Engineer: The target is a bacterial epoxide hydrolase, or possibly one domain of it. Its binding site spans strands and the surrounding helices and loops, and the starting design is a 73-residue minibinder.

Target sequence: MQIGEVNRIYSMLIPIFEAWKRADARFAQTYCPWSLLSQKPPLPESYLLGAPEAVFHNPFGEGSFGREVLQEYVSTYYNPGRVHGICEEYRAAATIDVEHDREDKEASKKIECPMLHLWAEGGWLDTYYAKDGGPLGIWRQWAPKVQGQAIKGGHFFPEENPDDKAVLVKLFLSA

Starting binder: SEDFFSFGLVIAPSKDPDVRISPGSREFFERPEFREVREELREKGIVIAAVLSSPESARASLRFLRALLALLS

Predicted starting complex, target first:
Amino acid sequence: MQIGEVNRIYSMLIPIFEAWKRADARFAQTYCPWSLLSQKPPLPESYLLGAPEAVFHNPFGEGSFGREVLQEYVSTYYNPGRVHGICEEYRAAATIDVEHDREDKEASKKIECPMLHLWAEGGWLDTYYAKDGGPLGIWRQWAPKVQGQAIKGGHFFPEENPDDKAVLVKLFLSA
Amino acid sequence: SEDFFSFGLVIAPSKDPDVRISPGSREFFERPEFREVREELREKGIVIAAVLSSPESARASLRFLRALLALLS
């Protein structure tokens, strides 16, 4: 890592253009919020504001996060301004962000720096995009120096192996 | 939650083109627990550009970021 250079960490799937390009009935079911929340106001806002607790479907919510932590996160969905902001993100992702990605791909504008991608073994990225060579098969079209791997603990990926992920990220940053 | 099955982590130097983030993630950047760890990681040259928008994903992201910070200290 060069002196003065800043690394960015993102929580993301694959480029938004590639996700929409491949969308089918299975994607529509799994990623229903991408279609629903991108609709014109006030429909998706009304949906979220009408049943905030249902948005965070967690059969063991109190056990996993405790009631106080869960209620704090749900409180975002009682705030109309924040709910509108969330829907605006989904609207942008379905429109301008797709167009920006398309333009970059057509211009062969690539991420030339080294890049690391980690994802859940057996999860959506690992299975749905297997026919494309996995998430890396797609990412290589956008980032020639991408590397990465699936990590065990698929269903609870963020919670089960935080230390293992941190070691892999540190190794990447030190290279 | 569907968020655990739907995403991965991507790390790239900040000098590269903006990477479009997953929708819904910006609303959680300003929470105090994330602000603290973001500031410490920034001093180590790491900018957190996106986090997940669900309680499960946010908690797990925070645990990962704190583990990373500990390894960099």

Is the interaction with the target likely to be reinforced by Val10→Leu in the binder?

Analyst: No, likely left as is, so the starting design remains the baseline. All structures and outcomes here are computed predictions, not measurements. Val10, in the binder's first strand, pairs its backbone with target Tyr10 and touches Met12, Met115 and His117. Leucine instead meets target Ile9 and Ser11 as the binder moves, and neighbouring backbone hydrogen bonds disappear. The contacts don't explain why this costs so little.

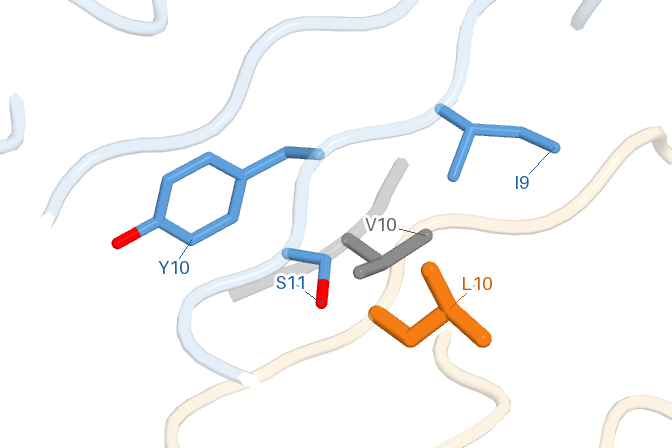
Val10→Leu, with the old binder overlaid on the new pose: old side chain gray, new one orange, and target Ile9, Tyr10 and Ser11 blue. Only one of the repeated predictions is pictured each time, with dashes for its possible hydrogen bonds; the description keeps to bonds found in a majority of the models.

Engineer: Evaluate the effect of Arg26→Asn on predicted affinity.

Analyst: No discernible effect is predicted, and the baseline stays. Both residues rest against target Glu89 from a binder loop, and asparagine adds a backbone hydrogen bond to it. The binder repositions and loses strand pairing with target Met12 and Leu118, which may offset that gain.

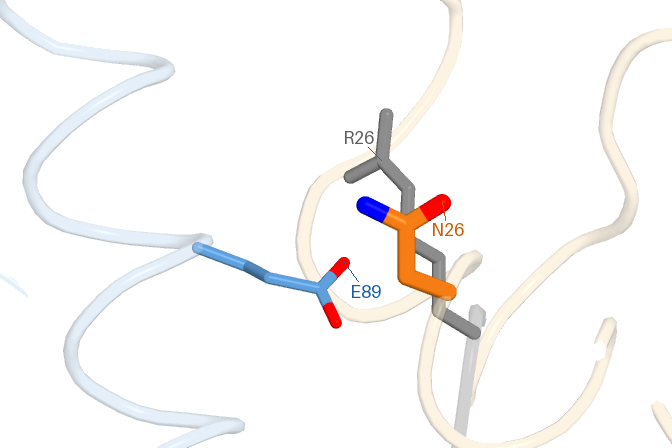
Arg26→Asn beside target Glu89.

Engineer: Would Pro17→Lys, Arg20→Asn and Lys44→Ala together disrupt binding?

Analyst: Yes, binding is predicted to suffer, and the mutant cannot be placed reliably. Binder Pro17 and Lys44 have no consistent target partners, whereas loop residue Arg20 forms salt bridges with target Asp101 and Asp104 and a hydrogen bond with His100. Losing its charge beside that acidic patch is a plausible cause, but the three substitutions aren't separated.

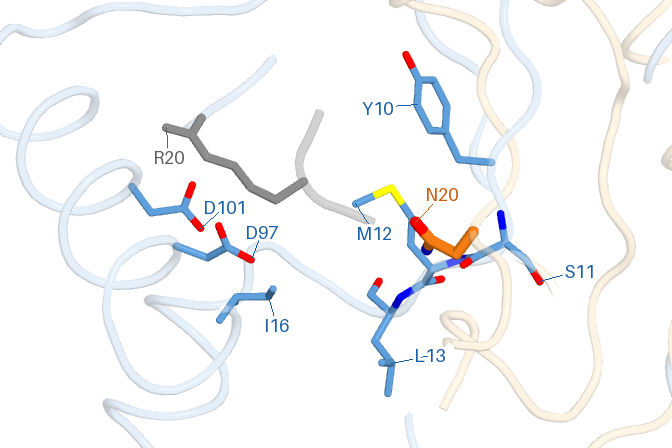
Arg20→Asn overlaid on the earlier pose, near target Met12, Asp97 and Asp101.

Engineer: Assume Pro13→Lys is introduced. Is binding predicted to drop?

Analyst: No, it's predicted to rise, and this mutant becomes the baseline. Just past the binder's first strand, proline touches only target Cys113. Lysine makes a backbone hydrogen bond with target Pro114, lies against Phe172 and Leu173, and bonds to the backbones of Phe172 and Ala175. It probably helps by offering what proline lacks: a backbone NH and a long side chain tipped with a hydrogen-bond donor.

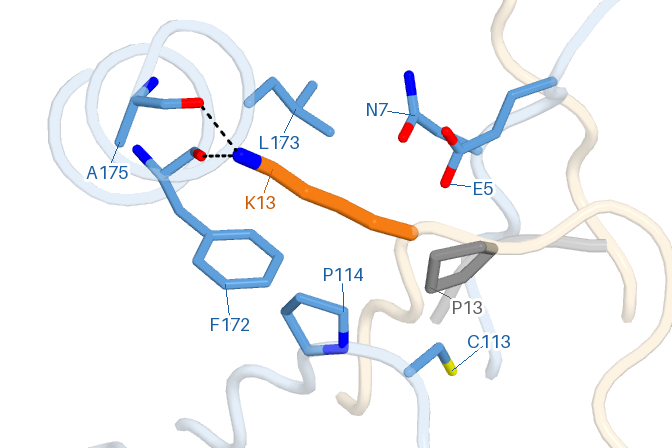
Pro13→Lys among target Cys113, Pro114, Phe172, Leu173 and Ala175.

Engineer: Tell me what Ile11→Val does to modelled affinity.

Analyst: It raises modelled affinity, so valine joins the baseline. Both residues pair with target Leu116 from the first strand and sit among hydrophobic Ile9, Leu116, Val169 and Phe172. Those unchanged contacts don't explain the gain. The smaller side chain may let the binder settle better, since its Ala50 gains a backbone bond with target Ser11.

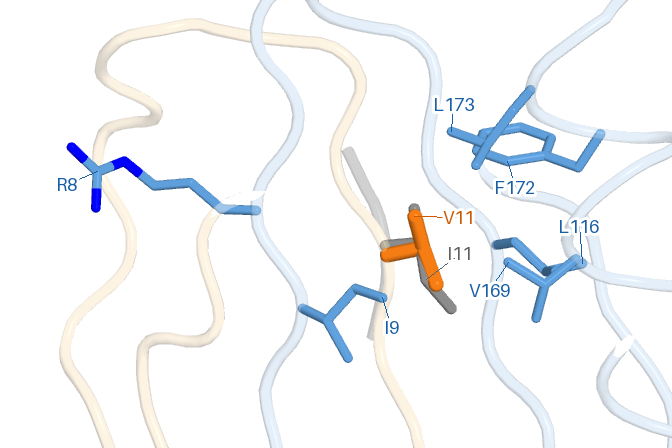
Ile11→Val among target Ile9, Leu116, Val169 and Phe172.

Engineer: Explain briefly how Arg59→Phe changes predicted binding.

Analyst: It erodes predicted binding, so arginine stays. In the binder's second helix, Arg59 leans on target Phe65. Phenylalanine meets Val69 and Tyr73 instead, the binder moves, and its Pro17 loses target Arg8 and Tyr10. The ring's new contacts seem to come at the expense of the wider fit.

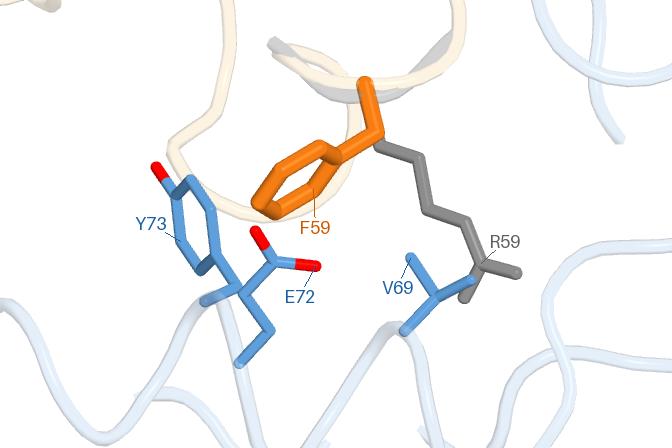
Arg59→Phe near target Val69, Glu72 and Tyr73, with the old binder overlaid on the new pose.

Engineer: Is the interaction likely to be reinforced by Phe5→His, Ser14→Ala and Glu27→Gln?

Analyst: Yes, likely reinforced, and all three loop substitutions enter the baseline. Phe5 only grazes target Trp124, while histidine rests on Phe156. Ala14 keeps the contact with target Cys113 and adds a backbone bond with Val6. Gln27 gives up a salt bridge with target Arg82, but escapes the like charge of Glu89 and touches Ile86. Any of these could contribute.

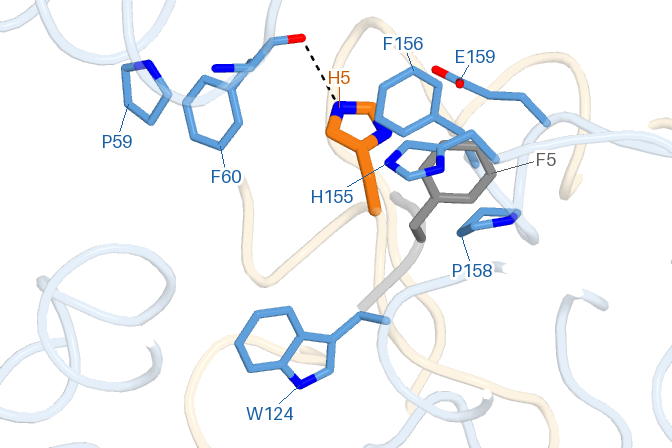
Phe5→His near target Trp124, His155 and Phe156.

Engineer: Evaluate the effect of Ser22→Ala on computed affinity.

Analyst: Computed affinity decreases sharply. This loop serine hydrogen-bonds to the backbone of target Leu13. Alanine keeps the contact with target Met12 but has no hydroxyl for that bond. The binder shifts, and its Ser6 and Phe7 lose contacts too, suggesting that the hydroxyl helps position more than its own loop.

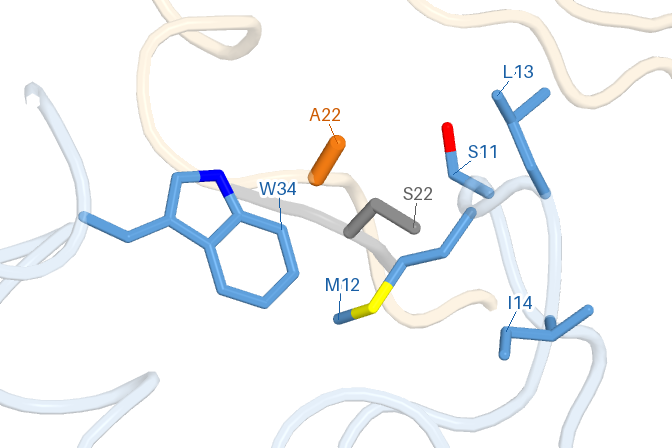
Ser22→Ala beside target Met12 and Leu13.

Engineer: Would Val11→Thr, Phe28→Tyr and Glu56→Ala disrupt binding?

Analyst: Yes, predicted binding is badly disrupted, with no dependable placement. Threonine would put a hydroxyl into the hydrophobic patch around target Ile9 and Leu116. Tyrosine would add another where binder Phe28 meets target Tyr73 and Tyr77, while Glu56 has only glancing contacts to lose. Burying polar groups may be costly, though no single substitution can be blamed.

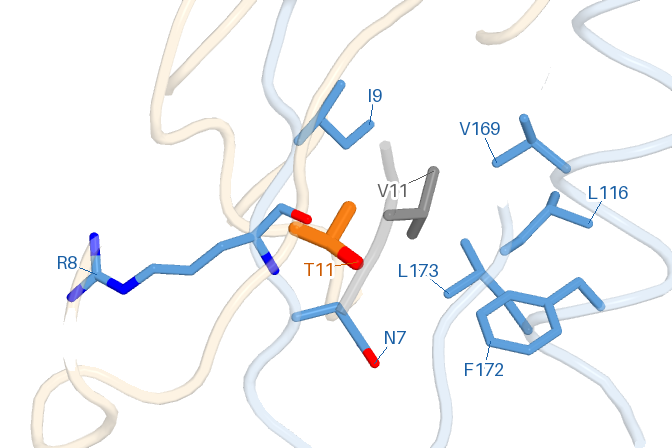
Val11→Thr overlaid on the earlier pose, among target Ile9, Leu116, Val169 and Phe172.

Engineer: Assume Lys15→Ser, Gln27→Thr and Leu68→Tyr are introduced. Is binding predicted to drop?

Analyst: Yes, it's predicted to drop steeply. In the binder's loops, Ser15 loses the backbone bond to target Arg8, and Thr27 scarcely reaches Ile86. In the second helix, Tyr68 keeps leucine's contacts with target Val169 and Lys170 and adds Ala166 and Leu173. Either the loop losses or the added bulk could be responsible.

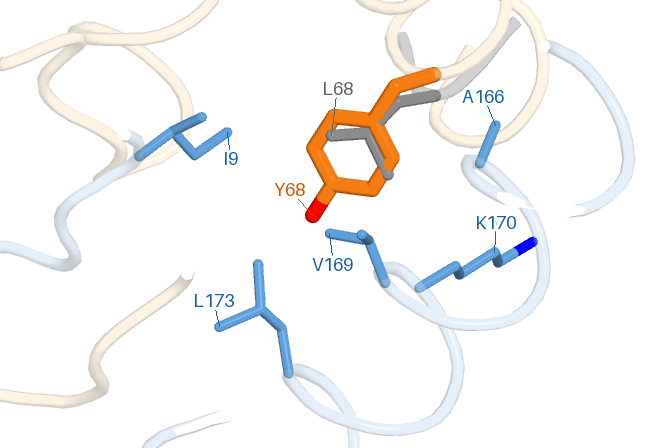
Leu68→Tyr against target Ala166, Val169, Lys170 and Leu173.

Engineer: Tell me what Pro17→Ala, Ile46→Val and Glu56→Arg do to expected affinity.

Analyst: They lower expected affinity greatly. Loop residue Pro17 lies against target Arg8 and Tyr10, and second-strand Ile46 against Ile9 and Leu173. Their smaller replacements merely brush Arg8 and Leu173. Arg56 reaches target Phe60 and Phe65, while binder Asp16 loses its salt bridge with Arg8. Looser packing along the target's strand is one possible cause.

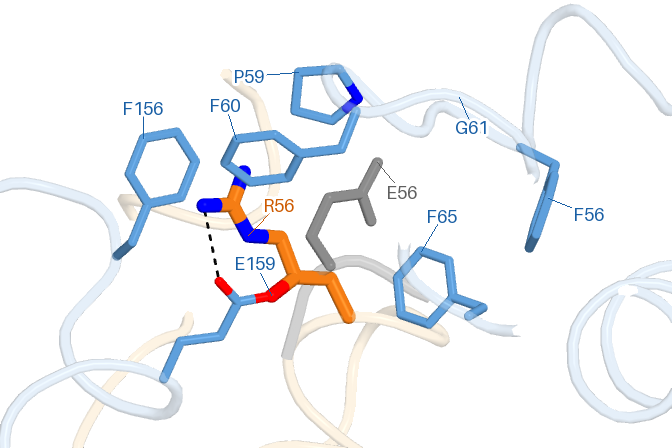
Glu56→Arg near target Phe56, Phe60, Phe65 and Glu159.

Engineer: How does Ala12→Leu change modelled binding?

Analyst: It weakens modelled binding. Leucine keeps the first strand's backbone bond with target Arg8 and adds contacts with Tyr10, Cys113 and Met115. However, binder Ala14 loses its bond with target Val6, and Asp16 its salt bridge with Arg8. The bulk probably displaces the adjoining loop.

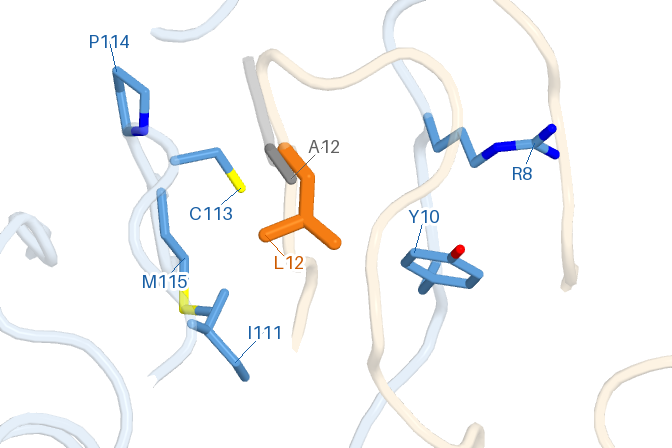
Ala12→Leu among target Arg8, Tyr10, Cys113 and Met115.

Engineer: Is the interaction likely to be reinforced by Val19→Ile, Ser53→Arg and Glu56→Arg?

Analyst: No, it's predicted to be severely undermined, and no trustworthy pose emerges. In the baseline, Val19 touches target Tyr10 and Met12, Ser53 makes a backbone bond to Tyr73, and Glu56 hardly engages. Two large positive side chains near the start of the second helix may be hard to accommodate, but without new contacts to inspect, the cause is uncertain.

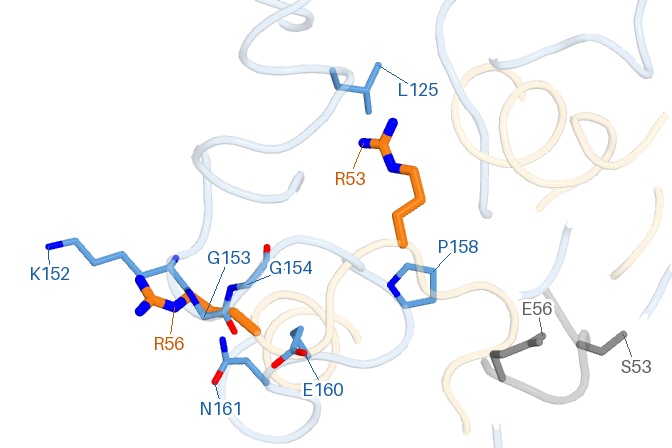
Glu56→Arg and Ser53→Arg overlaid on the earlier pose, near target Lys152, Pro158 and Glu160.

Engineer: Evaluate the effect of Lys44→Pro on predicted affinity.

Analyst: Predicted affinity decreases greatly. Lys44, in the binder's first helix, has no lasting target contact, and proline only skims target Gly4, Glu5 and Val6. Proline cannot donate a helical hydrogen bond, so it may distort the binder. That would fit the altered pose, in which distant Phe7 loses target Met12 and Leu13.

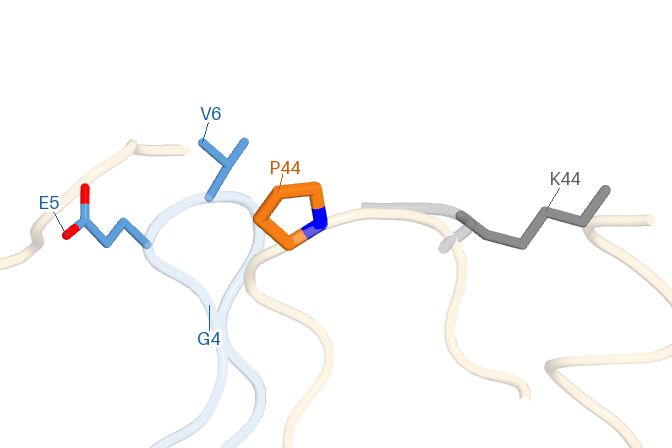
Lys44→Pro near target Gly4, Glu5 and Val6, with the old binder overlaid on the new pose.

Engineer: Would Glu43→Asn disrupt binding?

Analyst: No, predicted binding looks undisturbed, and the baseline stands. Glu43, also in the first helix, just brushes target Ile3, and asparagine finds no regular partner. There seems to be little to lose here.

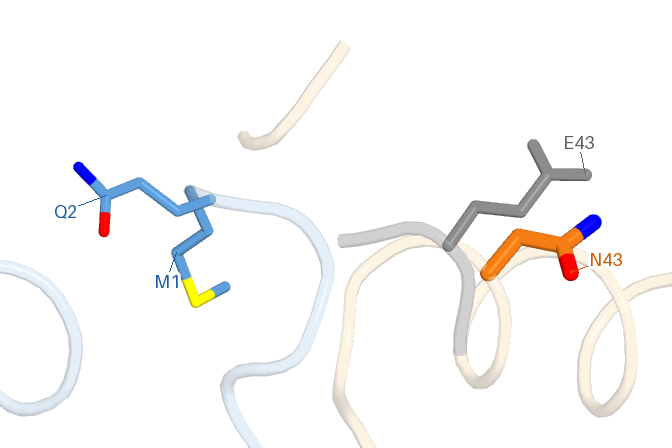
Glu43→Asn near target Met1 and Gln2.

Engineer: Assume Glu2→Met, Ser22→Gln and Ser54→Val are introduced. Is binding predicted to drop?

Analyst: Yes, a large drop is predicted. Among these loop residues, Met2 trades a faint contact with target Thr30 for Pro33, Leu37 and Val55, and Val54 loses a faint one with Tyr73. Gln22 leaves target Met12 and Leu13 for Asp97 as the binder moves. Losing the Leu13 bond echoes Ser22→Ala, though this mutant doesn't isolate it.

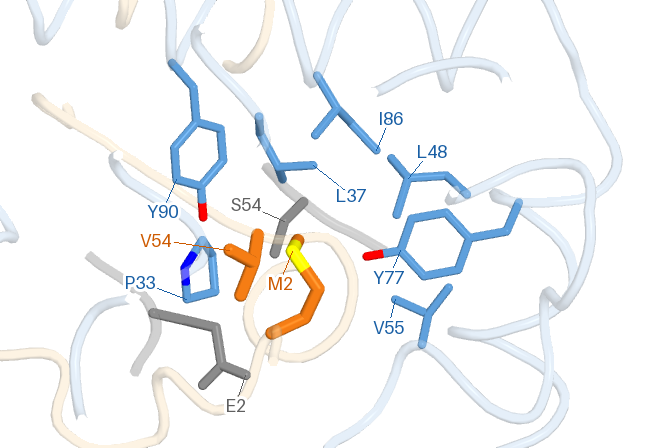
Glu2→Met and Ser54→Val with target Pro33, Leu37, Val55 and Tyr77, the old binder overlaid on the new pose.

Engineer: Tell me what Ala14→Ser does to computed affinity.

Analyst: It lowers computed affinity sharply. Serine hydrogen-bonds to the backbone of target Glu5 and touches Val6, but loses alanine's backbone pairing with Val6 and its contact with Cys113. The binder slides, and its Gly8 unpairs from target Met12. This lone reversal suggests that Ala14 matters in the earlier triple substitution, at least alongside His5 and Gln27.

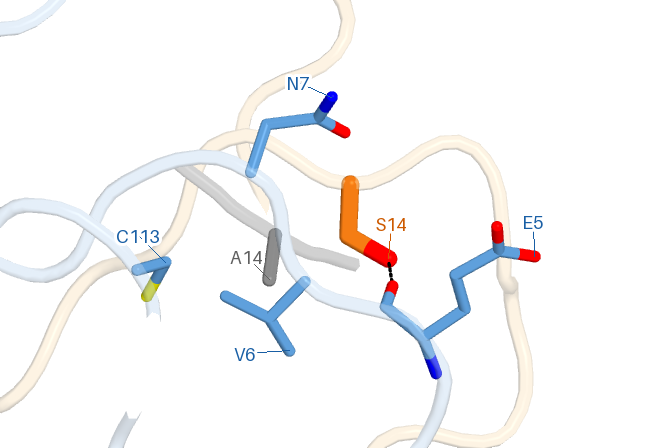
Ala14→Ser among target Glu5, Val6, Asn7 and Cys113.

Engineer: Explain briefly how Phe64→Met changes predicted binding.

Analyst: It erodes predicted binding severely. From the second helix, Phe64 covers target Pro162, Lys165, Ala166 and Val169. Methionine retains only Lys165 and Ala166, and the pose changes. A broad, rigid ring probably braces this target helix better than a flexible chain.

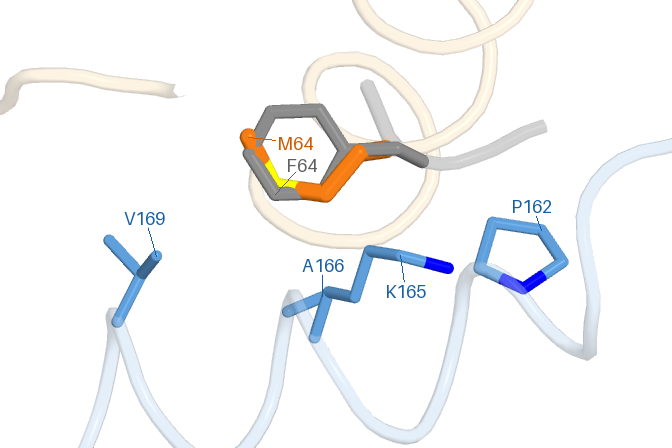
Phe64→Met against target Pro162, Lys165, Ala166 and Val169.

Engineer: Which design comes out best overall?

Analyst: The one carrying Phe5→His, Ile11→Val, Pro13→Lys, Ser14→Ala and Glu27→Gln. It is predicted to bind far better than the start, with a confidently modelled interface.

Final binder: SEDFHSFGLVVAKAKDPDVRISPGSRQFFERPEFREVREELREKGIVIAAVLSSPESARASLRFLRALLALLS

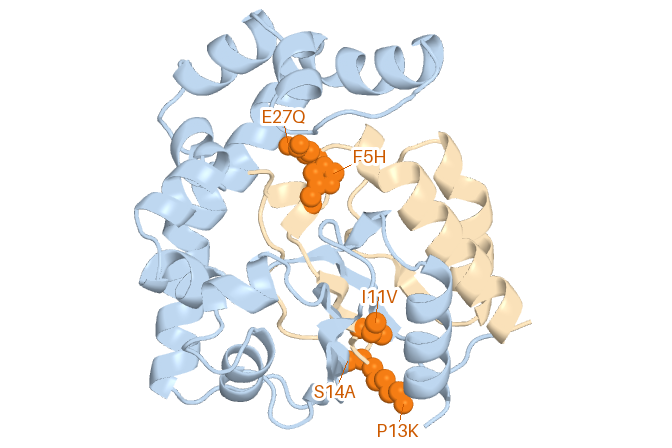
The final complex, with the target pale blue, the binder pale orange and side chains that differ from the start as orange spheres.

Engineer: What does this target want from a binder?

Analyst: The predictions favor a binder strand, residues 8 to 12, whose backbone pairs with the target along Arg8 to Met12 and at Leu116 and Leu118. Compact side chains suit this region: valine at 11 for the hydrophobic patch, and alanine at 12 and 14. Lysine at 13 adds hydrogen bonds to the target's backbone.

Around that core, they favor serine at 22 for its bond to target Leu13, phenylalanine at 64 against the target helix, and arginine over phenylalanine at 59. Binder Arg20, facing an acidic patch, and the nonpolar Pro17 and Ile46 also look worth keeping, though that evidence comes from combined substitutions.

They disfavor bulk at 12, serine at 14, proline at 44 and possibly a polar group at 11. Extra local contacts tend not to improve predicted binding when they cost hydrogen bonds and packing elsewhere in the interface.